Designing a minibinder against a HicA family toxin

This site combines greasy side chains with charged ones, spread over helices and an N-terminal loop. A binder has to cover leucines, an isoleucine and a phenylalanine without stranding the nearby lysines, arginine and glutamate. The target was a type II toxin-antitoxin system HicA family toxin from Methanomicrobia, possibly one domain of it. All structures and binding outcomes here were predicted by computer, not measured.

Target sequence: MTKFPLLPARKVINALVRLGYSIDHQKGSHIVLKSHDNQRTIVVPDHHELDRGTLKAIIKQAGIDIEDLLSVLLLF

Starting design, an 89-residue minibinder: SAAFEELKRRSVELLMERVRADPLFKGLSEEELKEVVHGGLVLVLAYVYFEDVDIDEVLRSEKRFKRIVRKFYRKMRKRVRAELKRRGQ

Predicted starting complex, target first:
Amino acid sequence: MTKFPLLPARKVINALVRLGYSIDHQKGSHIVLKSHDNQRTIVVPDHHELDRGTLKAIIKQAGIDIEDLLSVLLLF
Amino acid sequence: SAAFEELKRRSVELLMERVRADPLFKGLSEEELKEVVHGGLVLVLAYVYFEDVDIDEVLRSEKRFKRIVRKFYRKMRKRVRAELKRRGQ
Repeated sequence: MTKFPLLPARKVINALVRLGYSIDHQKGSHIVLKSHDNQRTIVVPDHHELDRGTLKAIIKQAGIDIEDLLSVLLLF
Repeated sequence: SAAFEELKRRSVELLMERVRADPLFKGLSEEELKEVVHGGLVLVLAYVYFEDVDIDEVLRSEKRFKRIVRKFYRKMRKRVRAELKRRGQ
């Protein structure tokens, strides 16, 4: 039985950075990222494994081309 | 994982086969066909990831595998058709 493993927060953060976000600061166990134009703010829990629902919400909020983001996250 | 790579390989193979046979994509270059297939693959993998699908189970059932790929081929096709319509094609 093989399931796709949960993605770590670091992988998601790195993908967001590659696609137009910058790490703004850390607040406790959460990493705050802002888009290049500062119009979007994403907060990512810095967990070893991100819940699939949490990841889905982050993708929805990111405003990045979903195919680009999922390609970075799912194909590597 | 070997199962994940096999899922990707088989999905690309089937998606490319369908795209090459589909009149909607008849005028596209080989590079454009690969981009369309890539979009379809992303949808298949998103489903597998977010629905927590057992990859080995899918790979063992040709019927289930083809059903999943067909579902997301149709979704991808609908998006491309809408895009071509917006461009006046």

At the start, binder helix 2 lay against the target's helices, while the following loop and the beginning of helix 3 met the target's N-terminus. Every mutation was made in the binder and compared with the running best, initially the starting design.

1. The I55Q mutation was predicted to compromise affinity for the target. In helix 3, I55 had rested against target T2 and formed a backbone-to-backbone hydrogen bond with it; the mutant could not be placed reliably. Glutamine has the same backbone groups, so the loss probably traced to the nonpolar side chain.

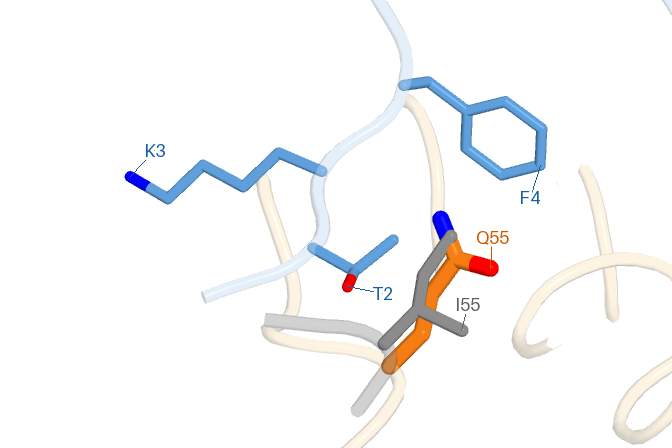
I55Q beside target T2, K3 and F4, with the old side chain gray, the new one orange and target residues blue. Here and below, any dashes link polar atoms that lie close in one sampled model; a bond that most other predictions lack is treated as absent in the text.

2. Predicted consequence of D52Y: weakened binding. The binder's loop residue D52 had formed salt bridges with target K3 and R52, and with tyrosine there was no trustworthy pose. A bulky, neutral ring was presumably a poor substitute for a carboxylate between positive charges.

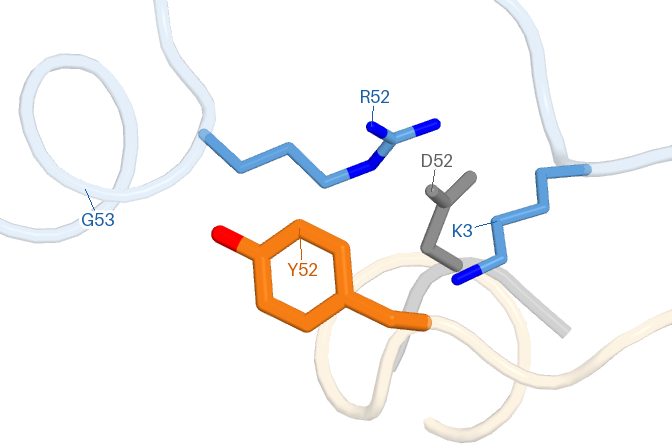
D52Y with target K3, R52 and G53.

3. D56Y was computed to be unfavorable for binding. In binder helix 3, D56 had hydrogen-bonded to the backbone of target M1 and T2, and to the T2 side chain. The mutant's placement was uncertain, suggesting that a compact acceptor helped secure the target's N-terminus.

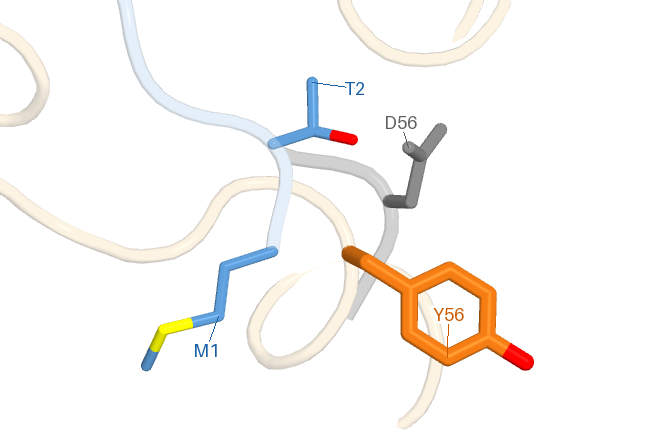
D56Y with target M1 and T2.

4. The sequence containing Y49I was predicted to bind the target more loosely. From helix 2, Y49 had contacted target F4, L7, R52, L55 and L74, with hydrogen bonds to the L7 backbone and, through its own backbone, to R52. No dependable pose emerged for isoleucine, whose short, beta-branched shape may have fitted this pocket badly.

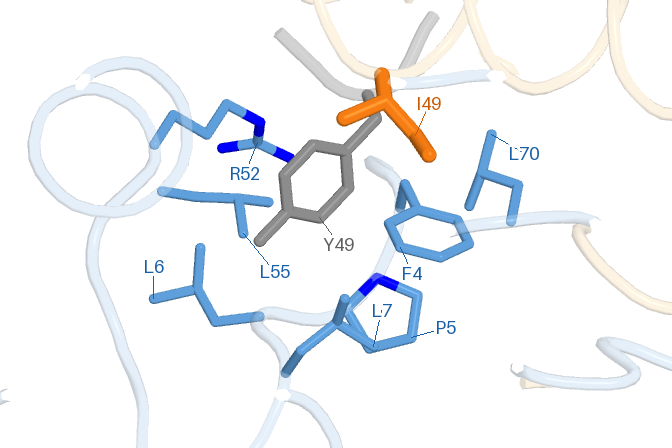
Y49I among target F4, L7, R52, L55 and L70.

5. The H38R mutation was predicted to boost affinity, and this mutant became the running best. In helix 2, histidine had hydrogen-bonded to target S71 and touched L75; arginine kept only the L75 contact. These contacts did not explain the gain, although arginine's long, flexible chain can lie along a leucine while leaving its charge in water.

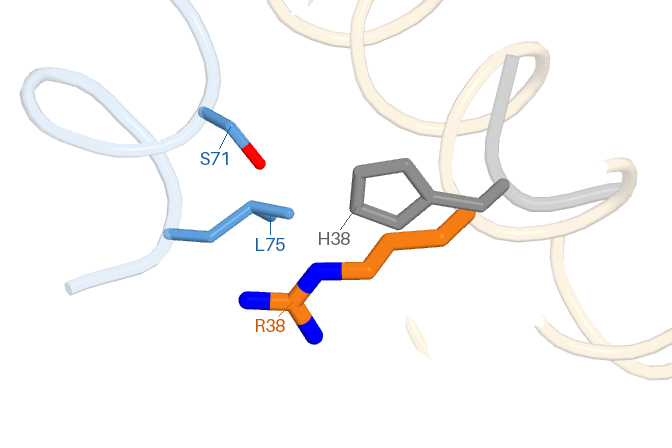
H38R with target S71 and L75.

6. Predicted consequence of Y49F: greatly strengthened binding. Removing the hydroxyl ended the hydrogen bond to the target L7 backbone. The residue also gave up its backbone bond to target R52 and its contacts with L6, L7 and L74, but kept F4, R52 and L55 and gained K56, I59 and I66. Elsewhere, binder F4 reached target P5, and binder V42 and L43 reached target E67, while binder L41 and V42 left target L75 and binder F50 left target L55. A wholly nonpolar ring apparently let the helix settle differently. The running best now carried H38R/Y49F.

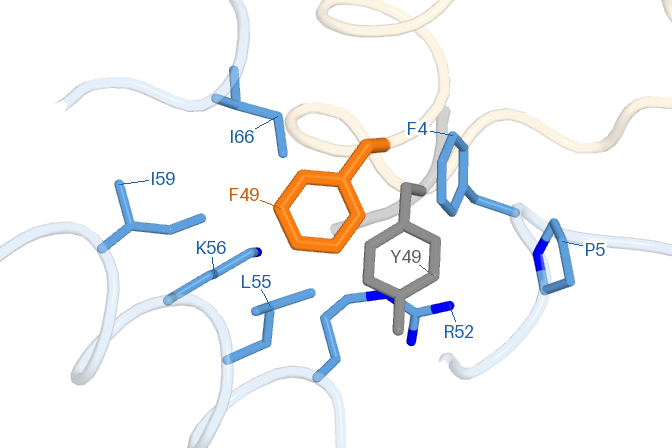
Y49F among target F4, R52, L55, K56, I59 and I66.

7. K66E was computed to be neutral for binding and was not kept. Neither residue at this helix 4 position made lasting contact with the target, which probably explained why reversing the charge mattered so little.

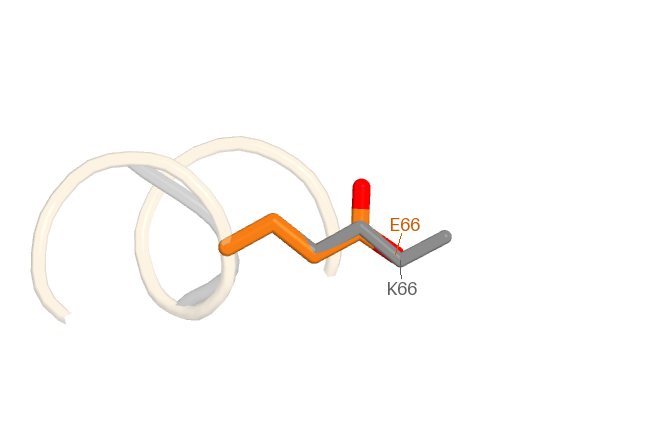
K66E, with no target residue near enough to be drawn.

8. The sequence containing F49L was predicted to bind about as tightly as the running best. Leucine kept target F4, R52, L55 and K56 but lost I59 and I66, while binder F50 picked up I59. Aromaticity thus seemed dispensable. Isoleucine's poor showing, albeit in the starting design, hinted that shape mattered too. Phenylalanine stayed.

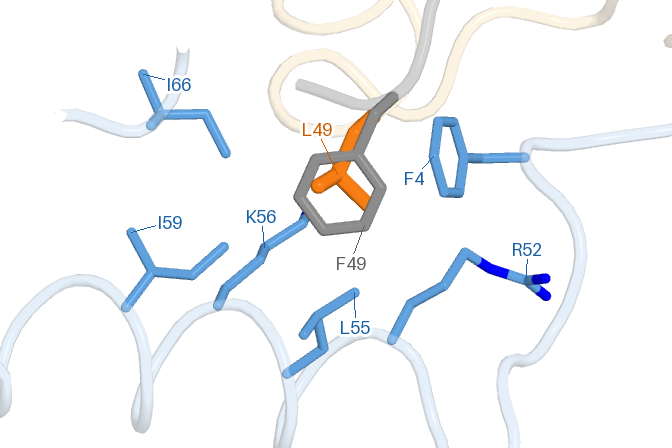
F49L among target F4, R52, L55, K56, I59 and I66.

9. The R70G mutation was predicted to spare affinity. This helix 4 position had no persistent target contact before or after. Glycine generally destabilizes helices, but any such cost did not show in the outcome, and arginine was retained.

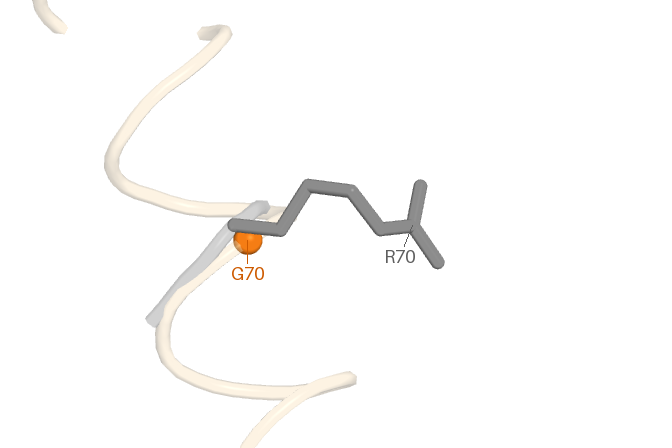
R70G, with no target residue within drawing range.

10. Predicted consequence of A21S: preserved binding. Neither alanine nor serine at this helix 1 position engaged the target consistently, so the added hydroxyl had no evident partner there. The running best stood.

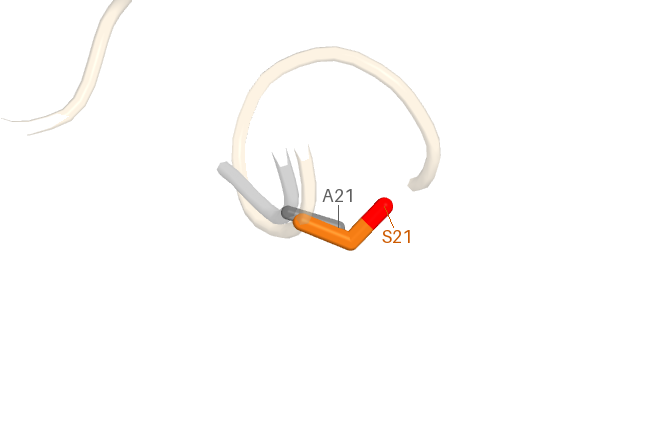
A21S, with no target residue close enough to show.

11. A3E was computed to be neutral for binding and was set aside. Near the start of helix 1, both alanine and glutamate touched target T2, and the new carboxylate formed no salt bridge. The position seemed to have room for a longer side chain without rewarding it.

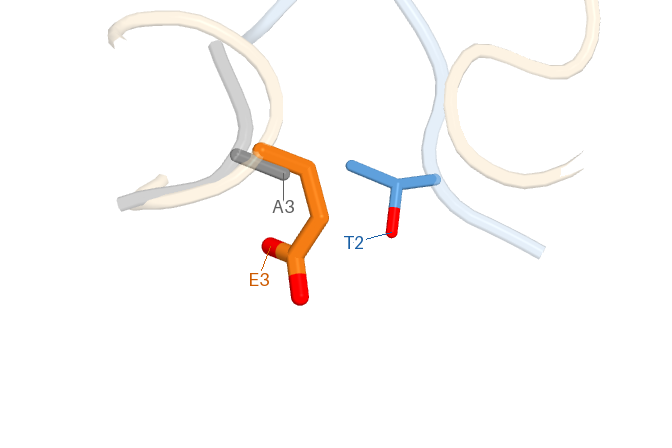
A3E with target T2.

12. The sequence containing A46I was predicted to bind more loosely. In helix 2, alanine had touched target I66 alone. Isoleucine reached E67 and L70 as well, but binder F49 lost its contact with I66. The extra bulk may have crowded a more valuable neighbor, a reminder that additional contacts need not improve an interface.

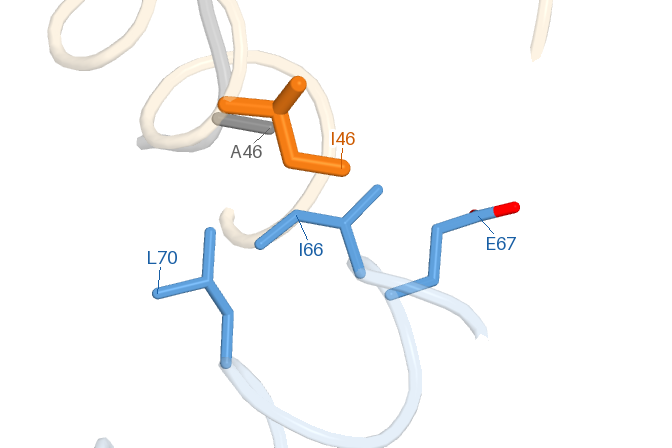
A46I with target I66, E67 and L70.

13. The R38W mutation was predicted to compromise affinity. In the running best, R38 now lay along target L74 and L75 and hydrogen-bonded to the S71 backbone. Tryptophan kept both leucine contacts but lost the bond, and binder V42 parted from target S71. A rigid ring apparently could not match arginine's combination of flexibility and a polar tip.

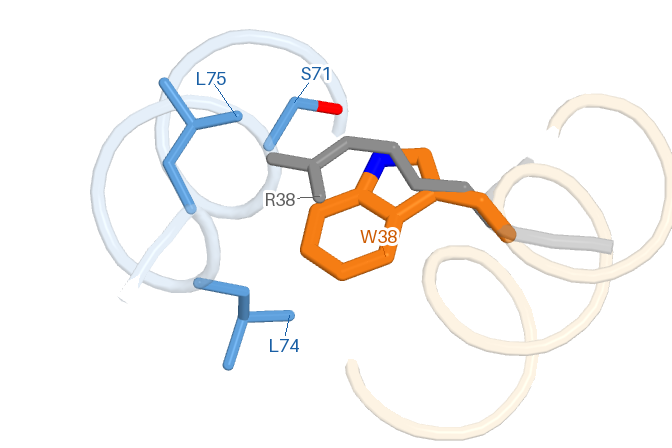
R38W with target S71, L74 and L75.

14. Predicted consequence of R38N: weakened binding. Asparagine only grazed target L74, giving up L75 and the hydrogen bond to the S71 backbone. Polarity alone seemed insufficient. Arginine, which had now outdone histidine, tryptophan and asparagine, probably owed its advantage to both reach and flexibility.

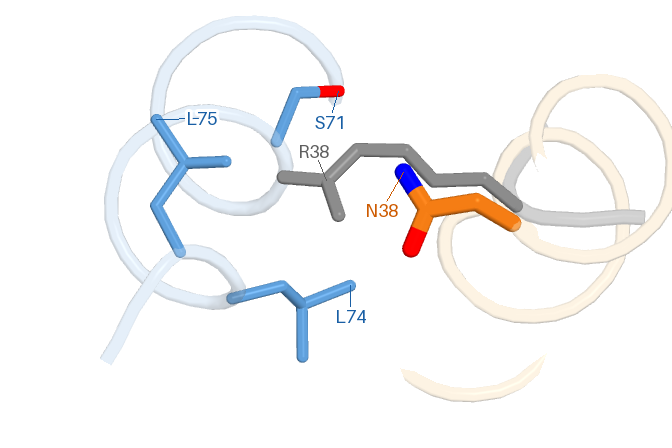
R38N with target S71, L74 and L75.

15. F50N was computed to be favorable for binding, and the running best became H38R/Y49F/F50N. In the starting design, this helix 2 phenylalanine had contacted target L55, K56, I59 and L70, but by now it only brushed K56. Asparagine made just a glancing contact with target I66. The contacts left the gain unexplained; perhaps a small polar group suited this position better than an underused greasy ring.

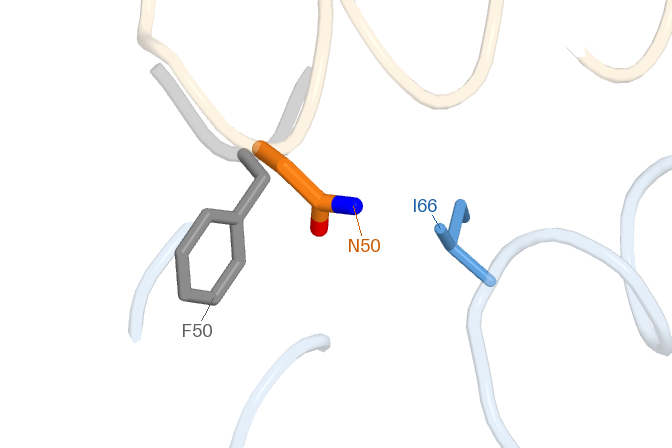
F50N with target I66.

16. The sequence containing V53E was predicted to bind with essentially unchanged tightness and was not adopted. Both versions of this loop residue only skimmed target T2 and K3, so glutamate gained no salt bridge. Binder D54 acquired a hydrogen bond to the target T2 backbone while binder V48 lost target F4, changes that may have offset each other.

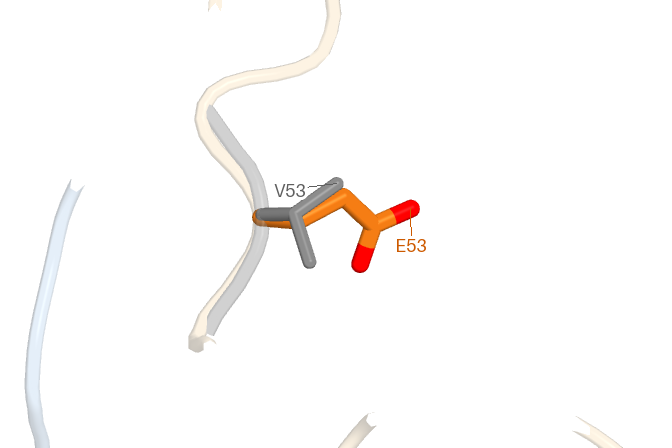
V53E, with no target residue near enough to appear.

17. The L43I mutation was predicted to spare affinity. In helix 2, leucine had leaned against target E67, which isoleucine scarcely reached. That contact between a nonpolar and an acidic residue probably contributed little. Leucine remained.

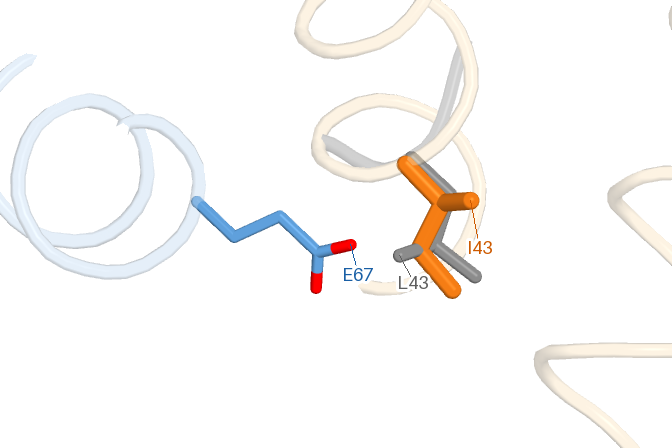
L43I with target E67.

18. Predicted consequence of V53T: preserved binding. Threonine resembles valine in shape and had the same faint contact with target T2 and K3. With nonpolar, acidic and hydroxyl-bearing residues performing alike, this loop position appeared permissive, and valine stayed.

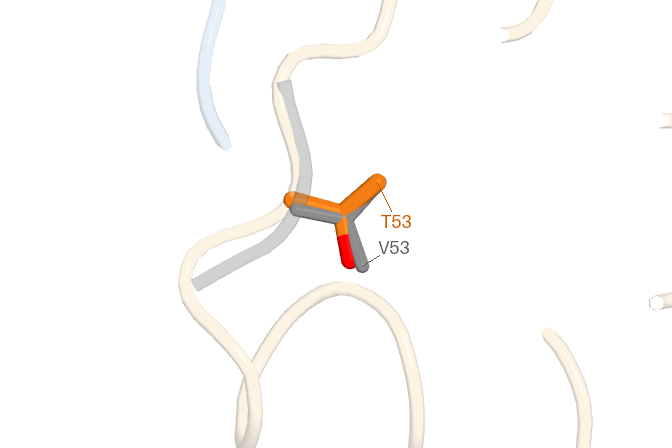
V53T, with no target residue close enough to be drawn.

19. L45R was computed to be unfavorable for binding. In helix 2, leucine had rested on target L74, whereas arginine contacted F76 instead. Binder R38 and L41 also lost L74, and although binder F49 regained contact and a backbone hydrogen bond with target R52, this did not compensate. The charged side chain probably disrupted the nonpolar cluster around L74.

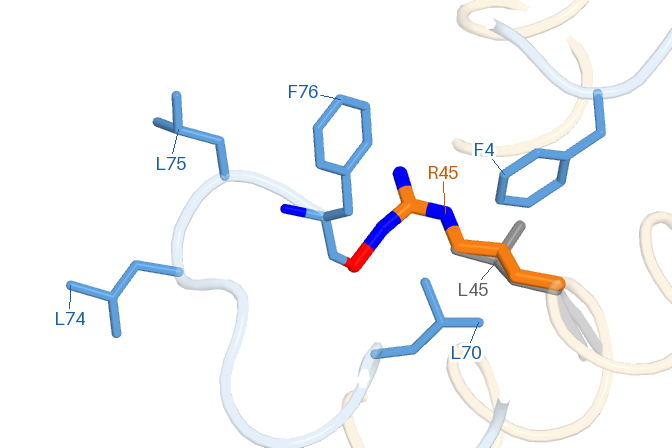
L45R among target F4, L70, L74, L75 and F76.

The best design overall carried H38R/Y49F/F50N. It was predicted to bind far better than the starting design, with a confidently modelled interface.

Final design: SAAFEELKRRSVELLMERVRADPLFKGLSEEELKEVVRGGLVLVLAYVFNEDVDIDEVLRSEKRFKRIVRKFYRKMRKRVRAELKRRGQ

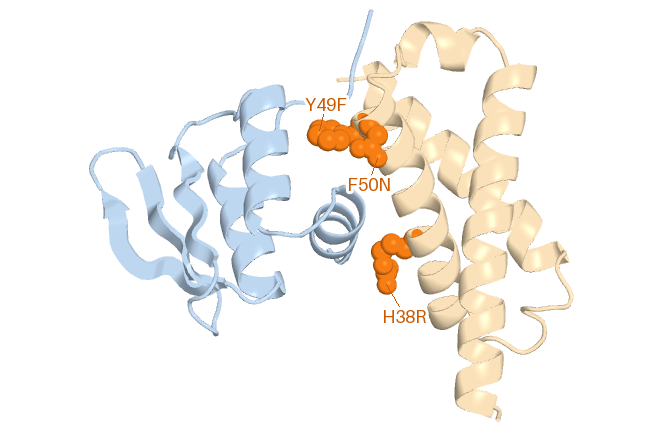
The final complex, with the target pale blue, the binder pale orange and side chains that differ from the start as orange spheres.

For this target, the predictions favored a largely nonpolar helix face with polar anchors beside it. Binder position 49 did best with phenylalanine or leucine against target F4, L55 and K56, with phenylalanine also reaching I66. Leucine at binder position 45 joined L41 in covering target L74, and position 38 favored a long, flexible arginine along target L74 and L75. Binder position 46 preferred a small alanine, and position 50 preferred asparagine once F49 was present.

At the target's N-terminus, the models supported keeping binder D52 near target K3, a nonpolar binder I55 against target T2, and binder D56 as an acceptor for target M1 and T2, though each was tested with only one replacement. Binder R79 formed a salt bridge with target E67 in the final model, but its contribution was untested.

The predictions argued against tyrosine or isoleucine at binder position 49, added bulk at 46, a positive charge at 45, short or rigid residues at 38, and large rings in place of the anchoring aspartates. The substitutions tried at binder positions 3, 21, 43, 53, 66 and 70 left predicted binding about the same.